A lysine stands amid acidic neighbours on a helical face of the target, where the starting antibody meets it with charged, aromatic and aliphatic side chains at once. The target is the P pilus assembly/Cpx signaling pathway, periplasmic inhibitor/zinc-resistance associated protein from Xanthocytophaga, possibly just one domain of it. Every structure and binding effect described here comes from computation, not from experiment.

Target sequence: MKKVILNILMGLMVIGVSMAQQRMPRTPEQRAEMQTKRLTKEITLTADQQTQVKNILLSRAIKVDSLRADQTMDKSQRMQQLKAIKDEGDVSIQKVLSPEQYKKYLDLQEEQMDKVQQRRQSRQ

Starting antibody Fv: VH: QVQLQQSGTELKKPGASVKISCKATGYTFTRRFMEWIKQRPGHGLEWIGEILPFTGSTNYNENFKGKATFTANTSSNTVYMQLSSLTSEDSAVYYCARGSLLRSFYYWGQGTLVTVSA VL: DIVMTQSQKFMSTSVGDRVSVTCKASQNIENYLAWYQEKPGQSPKTLIYSATNRNSGVPDRFTGSASGTDFTLTITNVQSEDLAEYFCQQLYSGPYTFGGGTKLEIK

This is the structural model for those sequences.
Amino acid sequence: MKKVILNILMGLMVIGVSMAQQRMPRTPEQRAEMQTKRLTKEITLTADQQTQVKNILLSRAIKVDSLRADQTMDKSQRMQQLKAIKDEGDVSIQKVLSPEQYKKYLDLQEEQMDKVQQRRQSRQ
Amino acid sequence: QVQLQQSGTELKKPGASVKISCKATGYTFTRRFMEWIKQRPGHGLEWIGEILPFTGSTNYNENFKGKATFTANTSSNTVYMQLSSLTSEDSAVYYCARGSLLRSFYYWGQGTLVTVSA
Amino acid sequence: DIVMTQSQKFMSTSVGDRVSVTCKASQNIENYLAWYQEKPGQSPKTLIYSATNRNSGVPDRFTGSASGTDFTLTITNVQSEDLAEYFCQQLYSGPYTFGGGTKLEIK
């Protein structure tokens, strides 16, 4: 996993926005729904867990969008705030998931980080 | 590359305690569970438990509750296992390992031999 | 606790042979099973994850398979460096239990 936590958050949040195929930007609600469906498939969420996880991811997506719109922050401040938003969301998700589900959740995060890290290394 | 470096051999008397370290490199230390495994000749391998350095969350095999205690130091990327009230049955090789439940495998440290004798 | 049974504790074979190491779970564990190789003087190394997938760098002569609760590690074209002990581990539910191991000797 990349020591630069910032790229995990940016990788997960940016995938649907900056790709070569031009698409309408997804809303925070649509992003939370997409991420919840992925987690339901990958780690087998119950109906109650899906509702709670979706609400946590929606809150995160709204905070990320607000942070990206804030032109008064420098890059370092923005990255520190993105890390805080991710950490808070991950703590909240831990309270919803079983221990085994949470381990799988963290495994999925690491796989995403590895993909981002491999792209950066291939550009060197 | 994931690398787990454990502390060296320990020689202890019954009733003492021991603290084994495991230093991790090659992954995001705080965001992965670190596993502990006991290997005693003739008794196979036993999962002791795990710690998540990010939150300090721990899970222990019931057989090791009260025996093993996990801690982590995130500034040094190191986890620790303390074994208390040592007996000869605690003589074993102890491994740390980084696990992945989604992919169902471990990366293993080199092991730490603990010998308890009078 | 889920019991993992490796009924053969010791196996002997020759270079070039095919050998199968078996592991049985006491309940359904889906594909949450790993195979490890422990060579003399070395720590365990992951061979197979998720019951059937070779780990990076593992030769294709190592194959994992599953049928219900029966899991098999097959080694074809056995080489002298395959002298090791082979363990299974379930990763379905904690405590994450291991099989008792199978020592493979090469004649």
């Amino acid at each position: 996993m990349k020591k630069v936590i910032l790229n995990i958050l940016m990788g997960l949040m940016v995938i649907g926005v900056s790709m070569a195929q031009q698409r309408m930007p997804r809303t925070p609600e649509q992003r939370a729904e997409m991420q919840t469906k992925r987690l339901t498939k990958e780690i087998t969420l119950t109906a109650d867990q899906q509702t709670q996880v979706k609400n946590i991811l929606l809150s995160r997506a709204i905070k990320v969008d607000s942070l990206r719109a804030d032109q008064t922050m420098d890059k370092s401040q923005r990255m520190q705030q993105l890390k805080a938003i991710k950490d808070e969301g991950d703590v909240s998700i831990q309270k919803v998931l079983s221990p085994e589900q949470y381990k799988k959740y963290l495994d999925l995060q690491e796989e995403q980080m590895d993909k981002v890290q491999q792209r950066r290394q291939s550009r060197q | 590359q994931v690398q787990l470096q454990q502390s060296g051999t320990e020689l202890k008397k019954p009733g003492a305690s021991v603290k084994i370290s495991c230093k991790a490199t090659g992954y995001t230390f705080t965001r992965r569970f670190m596993e502990w495994i006991k290997q005693r000749p003739g008794h196979g391998l036993e999962w002791i438990g795990e710690i998540l350095p990010f939150t300090g969350s721990t899970n222990y095999n019931e057989n090791f509750k009260g025996k093993a205690t996990f801690t982590a130091n995130t500034s040094s990327n190191t986890v620790y296992m303390q074994l208390s009230s040592l007996t000869s049955e605690d003589s074993a090789v102890y491994y740390c390992a980084r696990g992945s439940l989604l992919r169902s495998f471990y990366y293993w440290g080199q092991g730490t031999l603990v010998t308890v004798s009078a | 606790d889920i019991v993992m049974t490796q009924s053969q504790k010791f196996m002997s074979t020759s270079v070039g042979d095919r050998v199968s190491v078996t592991c049985k779970a006491s309940q359904n564990i889906e594909n949450y099973l790993a195979w490890y190789q422990e060579k003399p003087g070395q720590s365990p190394k992951t061979l197979i994850y998720s019951a059937t997938n070779r780990n990076s760098g593992v030769p294709d002569r190592f194959t994992g398979s599953a049928s219900g609760t029966d899991f098999t590690l097959t080694i074809t074209n056995v080489q002298s460096e395959d002298l090791a002990e082979y363990f299974c581990q379930q990763l379905y539910s904690g405590p994450y239990t291991f099989g008792g191991g199978t020592k493979l000797e090469i004649k």

H: and L: mark the antibody's heavy and light chains, and residues without a prefix belong to the target. Numbering runs sequentially along each chain rather than by an antibody convention. The lysine is Lys103, which forms salt bridges with H:Glu35 and H:Glu50. Each round alters the current lead, initially the starting design, and is judged against it.

H:Ser57, in heavy CDR2, hydrogen-bonds to Gln94. Is H:Ser57 to Ala predicted to improve on the current lead? No, it is a step backward, and the swap is dropped. The variant has no reliable modelled placement. Alanine lacks the hydroxyl, so the bond to Gln94 probably matters.

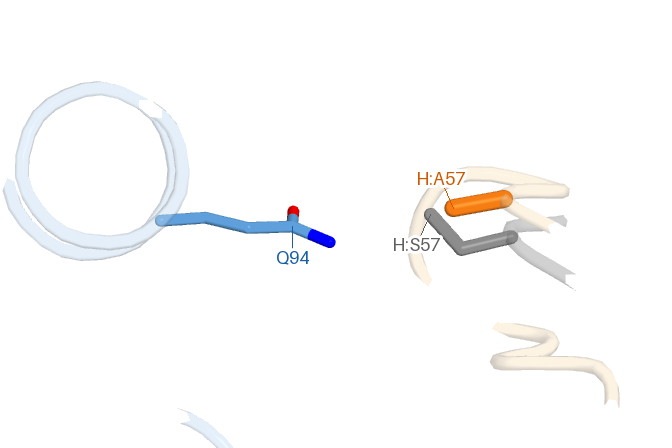
H:Ser57 to Ala near Gln94, with the old side chain in gray, the new one in orange and target residues in blue. Each close-up shows one of several predicted models, with close polar atoms joined by dashes; only those that persist from model to model count as bonds in the text.

L:Tyr32, in light CDR1, lies against Lys104 and hydrogen-bonds to it. Does L:Tyr32 to Trp make a weaker binder? Yes, a much weaker one by prediction, so tyrosine stays. The model cannot place this variant with confidence. Tryptophan is bulkier and has no hydroxyl to accept a bond from lysine, and either difference could be responsible.

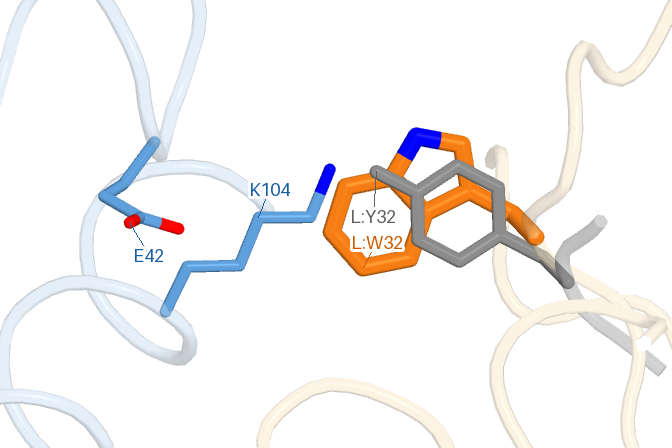
L:Tyr32 to Trp, shown with Glu42 and Lys104.

H:Arg98, at the base of heavy CDR3, only grazes Glu110. True or false: H:Arg98 to Trp would favor binding. False; predicted binding is about the same, and the lead is unchanged. The tryptophan finds no lasting partner, while H:Ser100 settles against Asp107 and H:Arg31 nears the like-charged Lys83. This arginine apparently contributes little despite the acidic surface nearby.

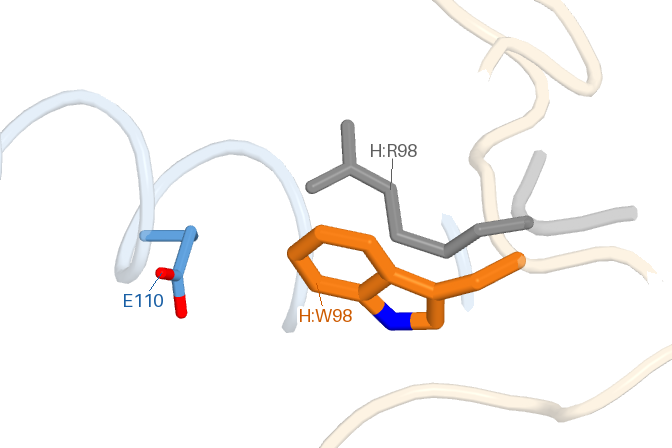
H:Arg98 to Trp, shown with Glu110.

H:Phe54, in heavy CDR2, rests on Asp87, Asp90 and Val91. Is H:Phe54 to His an improvement? No, the prediction is worse, and the swap is discarded. No dependable binding geometry emerges. A smaller, more polar ring may be a poor cover for Val91 and the carbon portions of the aspartates.

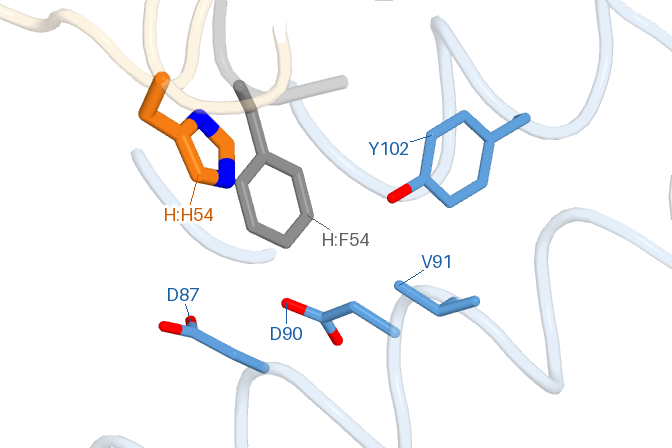
H:Phe54 to His among Asp87, Asp90, Val91 and Tyr102.

The next round pairs H:Phe54 to Leu, over that same patch, with H:Ser100 to Asn, where the serine just brushes Asp107. Is binding weakened? No, it is computed to be roughly equivalent, and neither swap is adopted. Leucine keeps only the Val91 contact, and asparagine has no steady partner. H:Arg32 also stops resting on Glu110, as does H:Leu52 on Leu106. Nonpolar contact with Val91 may be much of what H:Phe54 supplies, though the paired swaps could mask each other.

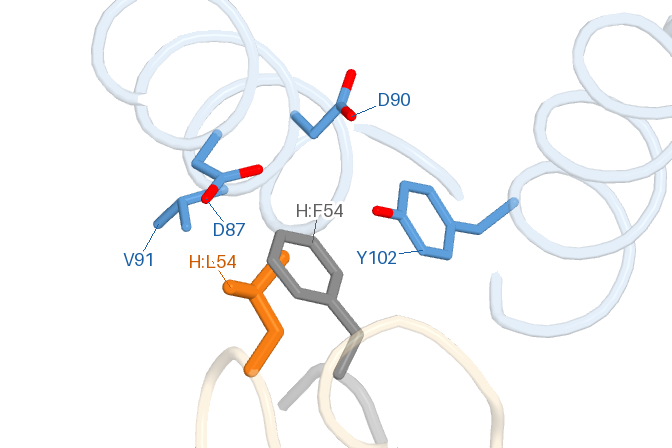
H:Phe54 to Leu among Asp87, Asp90, Val91 and Tyr102.

L:Tyr96, in light CDR3, hydrogen-bonds to Glu100. True or false: L:Tyr96 to Lys would favor binding. False; it is predicted to disfavor binding and is left behind. The variant's position on the target is uncertain. Lysine could in principle pair with Glu100, but it gives up a rigid ring and brings positive charge near Lys103, which may outweigh that attraction.

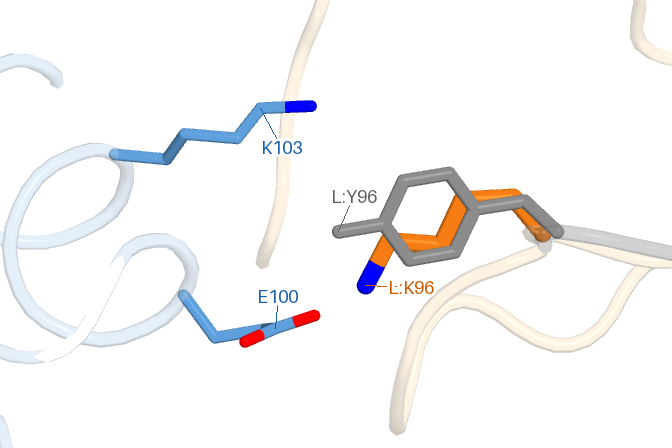
L:Tyr96 to Lys, overlaid on the earlier design's pose, with Glu100 and Lys103.

H:Phe33, in heavy CDR1, presses against Lys103. Does H:Phe33 to Trp improve on the current lead? No, it is a predicted step backward, so phenylalanine remains. The complex is not modelled convincingly. An aromatic face suits lysine's carbon chain and charged tip, but the fused rings may be too wide for this space.

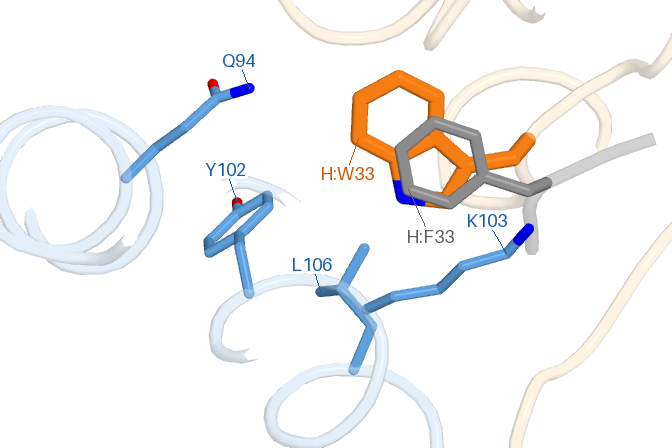
H:Phe33 to Trp, shown with Gln94, Tyr102, Lys103 and Leu106.

H:Tyr27, in heavy CDR1, makes only glancing contact with Glu110. Does H:Tyr27 to Phe make a weaker binder? No, just an equivalent one in the model, and the lead stands. Phenylalanine has no consistent target contact. L:Tyr96 comes to lie on Lys103, while salt bridges from H:Arg32 to Asp107 and from H:Glu35 to Lys103 disappear. The hydroxyl seems dispensable, and those distant shifts have no evident cause.

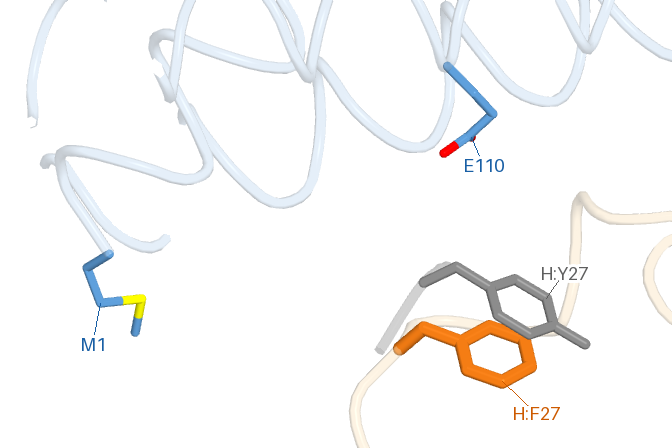
H:Tyr27 to Phe, shown with Met1 and Glu110.

H:Arg31, in heavy CDR1, forms salt bridges with Asp87 and Asp90 but sits close to the positive Lys86. True or false: H:Arg31 to Phe would favor binding. False; predicted binding suffers badly, and arginine is retained. No trustworthy arrangement of the complex is found. Pairing with the aspartates is probably worth far more than relief from Lys86.

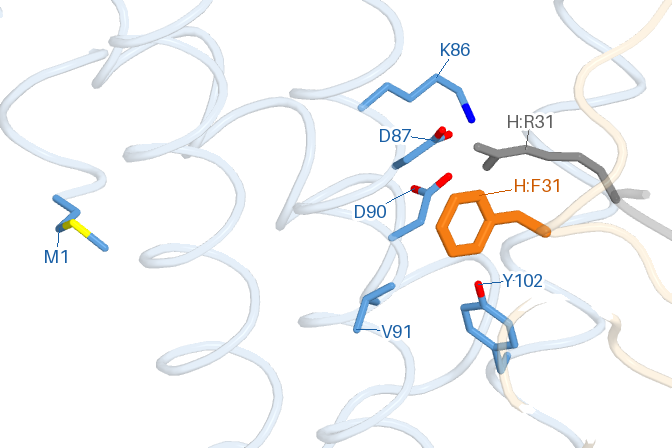
H:Arg31 to Phe, shown with Met1, Lys86, Asp87, Asp90, Val91 and Tyr102.

Next door, H:Arg32 lies along Asp107 and Glu110 and pairs with their charges. Is H:Arg32 to Leu an improvement? No, it is computed to be a step backward and is not kept. How the variant would sit is unresolved. Leucine offers nonpolar surface but neither the reach nor the charge that these carboxylates seem to need.

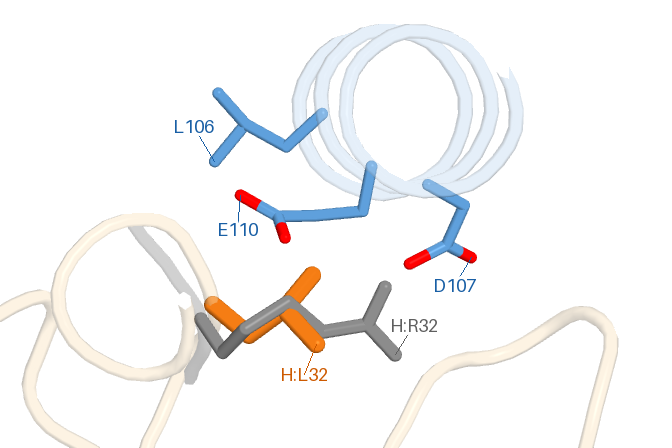
H:Arg32 to Leu, shown with Leu106, Asp107 and Glu110.

H:Leu101, in heavy CDR3, nestles against Glu100 and Lys103 while its backbone hydrogen-bonds to Asp107. Does H:Leu101 to Ile, combined with L:Tyr96 to Lys at the tyrosine that bonds to Glu100, weaken binding? Yes, greatly in the prediction, and both are dropped. The pair yields no reliable model. The lysine swap alone cost less, which suggests that isoleucine adds harm in this combination, perhaps because branching beside the backbone disturbs the loop.

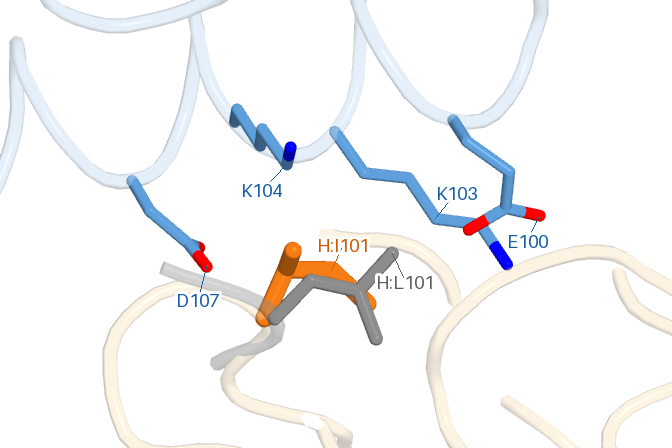
H:Leu101 to Ile, shown with Glu100, Lys103, Lys104 and Asp107.

H:Met34, in heavy CDR1, has no steady contact with the target. True or false: H:Met34 to Phe would favor binding. True, according to the prediction, and this variant becomes the current lead. Phenylalanine makes no lasting target contact either. H:Thr55 now leans on Gln94, while H:Leu102 leaves Leu108 and H:Arg103 loses its salt bridge with Glu111. These contacts do not explain the gain. The position usually faces the antibody's core, so it may influence how the loops sit.

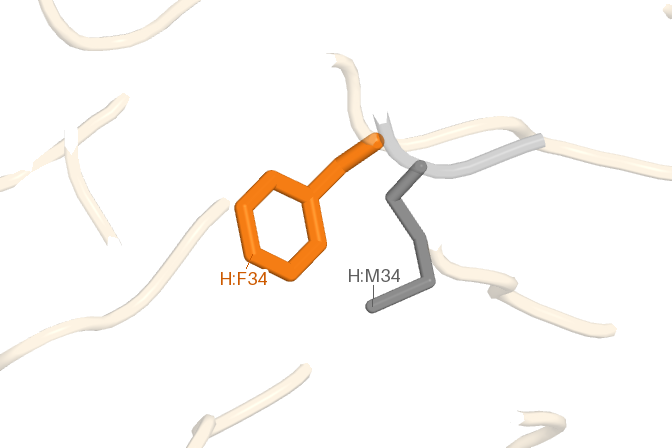
H:Met34 to Phe, with no target residue close enough to be drawn.

H:Thr28 has no regular target partner, whereas H:Phe54 still covers Asp87, Asp90 and Val91. Is H:Thr28 to Val together with H:Phe54 to Ile an improvement? No, it is a large predicted step backward, and the lead holds. The variant cannot be positioned reliably. Isoleucine may fit the patch less well than phenylalanine or leucine, or the threonine's hydroxyl may matter; neither swap is tested alone.

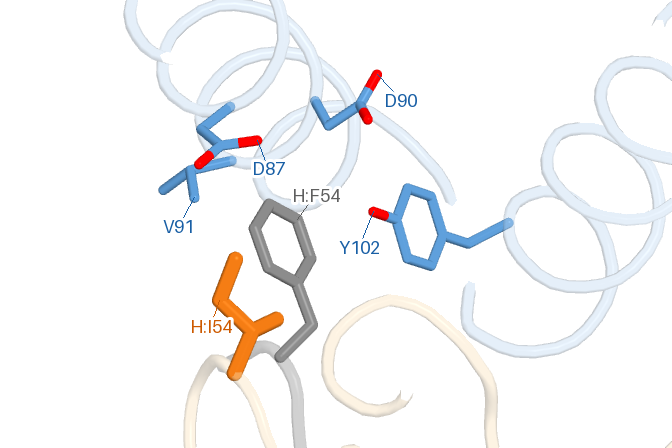
H:Phe54 to Ile among Asp87, Asp90, Val91 and Tyr102.

H:Phe33 continues to rest on Lys103. Does H:Phe33 to Tyr make a weaker binder? No, a stronger one by prediction, and it joins H:Phe34 in the current lead. Tyrosine keeps the same Lys103 contact and shows no new hydrogen bond, so the reason is uncertain. Given the earlier tryptophan result, a single ring may fit best, with a hydroxyl suiting the polar surroundings.

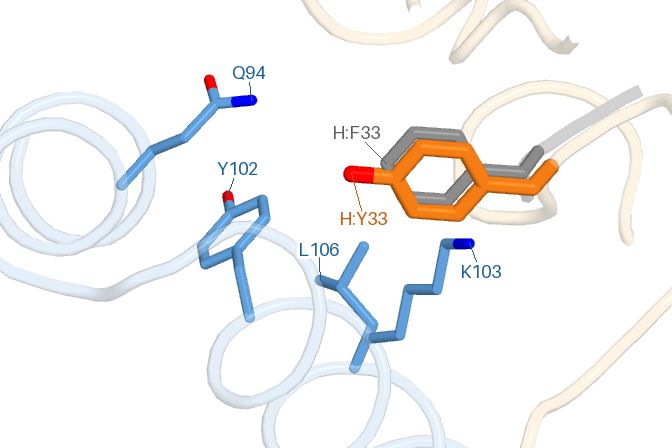
H:Phe33 to Tyr, shown with Gln94, Tyr102, Lys103 and Leu106.

In this lead, H:Arg32 pairs with Asp107 and lies against Glu110, while H:Phe54 occupies its patch around Val91. True or false: H:Arg32 to Trp with H:Phe54 to Met would favor binding. False; the pair is predicted to disfavor it strongly and is discarded. No credible placement results. Losing the arginine's charge is a plausible cause, as with leucine earlier, but the flexible methionine may share the blame.

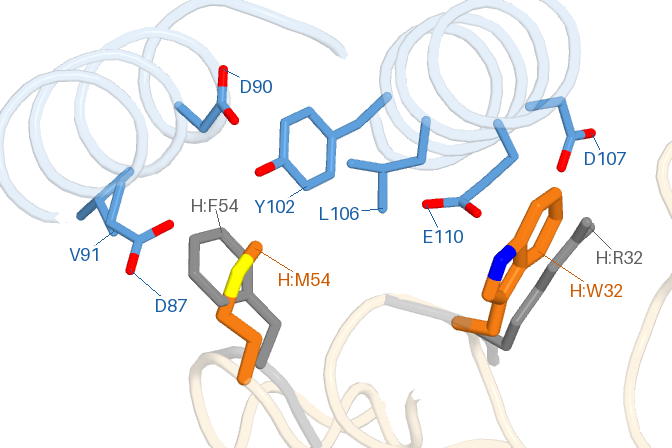
H:Arg32 to Trp and H:Phe54 to Met, overlaid on the earlier design's pose, with Asp87, Asp90, Val91, Tyr102, Leu106, Asp107 and Glu110.

In heavy CDR3, H:Gly99 has no stable target contact, and H:Ser100 now hydrogen-bonds to Asp107. Is H:Gly99 to Leu with H:Ser100 to Val an improvement? Yes, a predicted improvement, and both are carried forward. Leucine reaches Lys103, valine sits against Asp107 in place of the hydrogen bond, and H:Thr28 gains a hydrogen bond to Glu110. Fuller packing or a stiffer loop could account for the gain, which cannot be assigned to either swap separately.

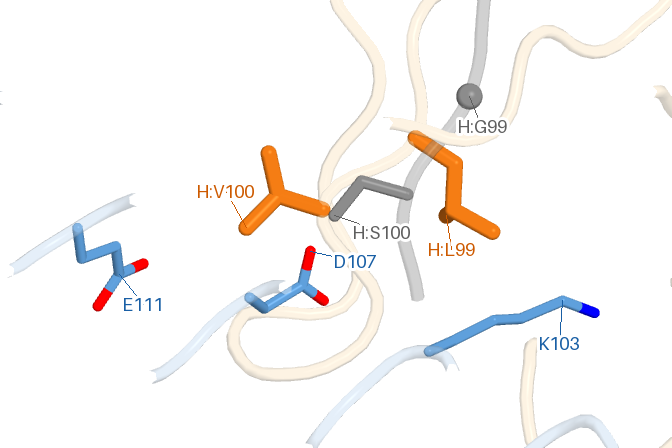
H:Gly99 to Leu and H:Ser100 to Val, shown with Lys103, Asp107 and Glu111.

This design is the best overall, carrying H:Phe33 to Tyr, H:Met34 to Phe, H:Gly99 to Leu and H:Ser100 to Val. It is predicted to bind far better than the start, and its interface is modelled with confidence.

Final antibody Fv: VH: QVQLQQSGTELKKPGASVKISCKATGYTFTRRYFEWIKQRPGHGLEWIGEILPFTGSTNYNENFKGKATFTANTSSNTVYMQLSSLTSEDSAVYYCARLVLLRSFYYWGQGTLVTVSA VL: DIVMTQSQKFMSTSVGDRVSVTCKASQNIENYLAWYQEKPGQSPKTLIYSATNRNSGVPDRFTGSASGTDFTLTITNVQSEDLAEYFCQQLYSGPYTFGGGTKLEIK

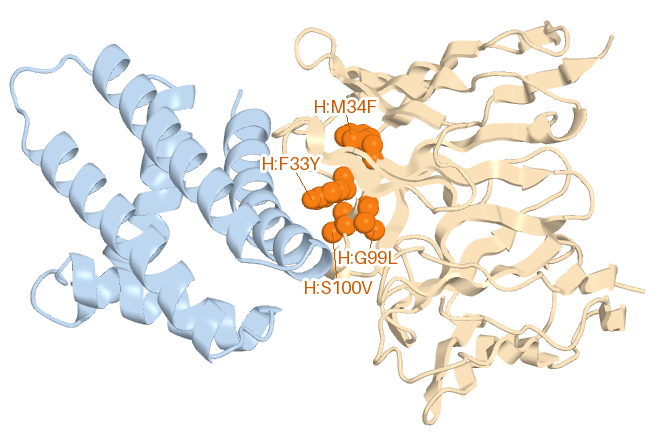
The whole final complex, with the target in pale blue, the antibody in pale orange and side chains that differ from the start as orange spheres.

What, then, does this target want? The predictions favor enclosing Lys103 with a single aromatic ring at H:33, preferably tyrosine, with H:Leu99 and H:Leu101 alongside and H:Glu50 answering its charge. They favor arginine at H:31 for Asp87 and Asp90, and at H:32 for Asp107 and, in the final model, Asp114. Hydroxyl-bearing side chains suit the other polar partners: H:Ser57 for Gln94, L:Tyr32 for Lys104 and L:Tyr96 for Glu100.

Nonpolar cover belongs over Val91, where H:Phe54 serves and leucine is tolerated in one pairing. H:Val100 lies on Asp107, and H:Phe34 appears to help indirectly. The final model also has H:Leu52 on Tyr102 and Leu106, H:Arg103 paired with Glu111, and the backbone of H:Leu101 and H:Leu102 bonded to Asp107, though no round isolates these contacts.

The predictions argue against uncharged replacements at H:31 or H:32, tryptophan at H:33 or L:32, histidine at H:54, alanine at H:57 and lysine at L:96. Isoleucine at H:54 or H:101 and methionine at H:54 are suspect, but appear only alongside other swaps. Overall, they favor keeping the arginines and hydroxyls that already meet polar partners while filling the space around Lys103 and Asp107.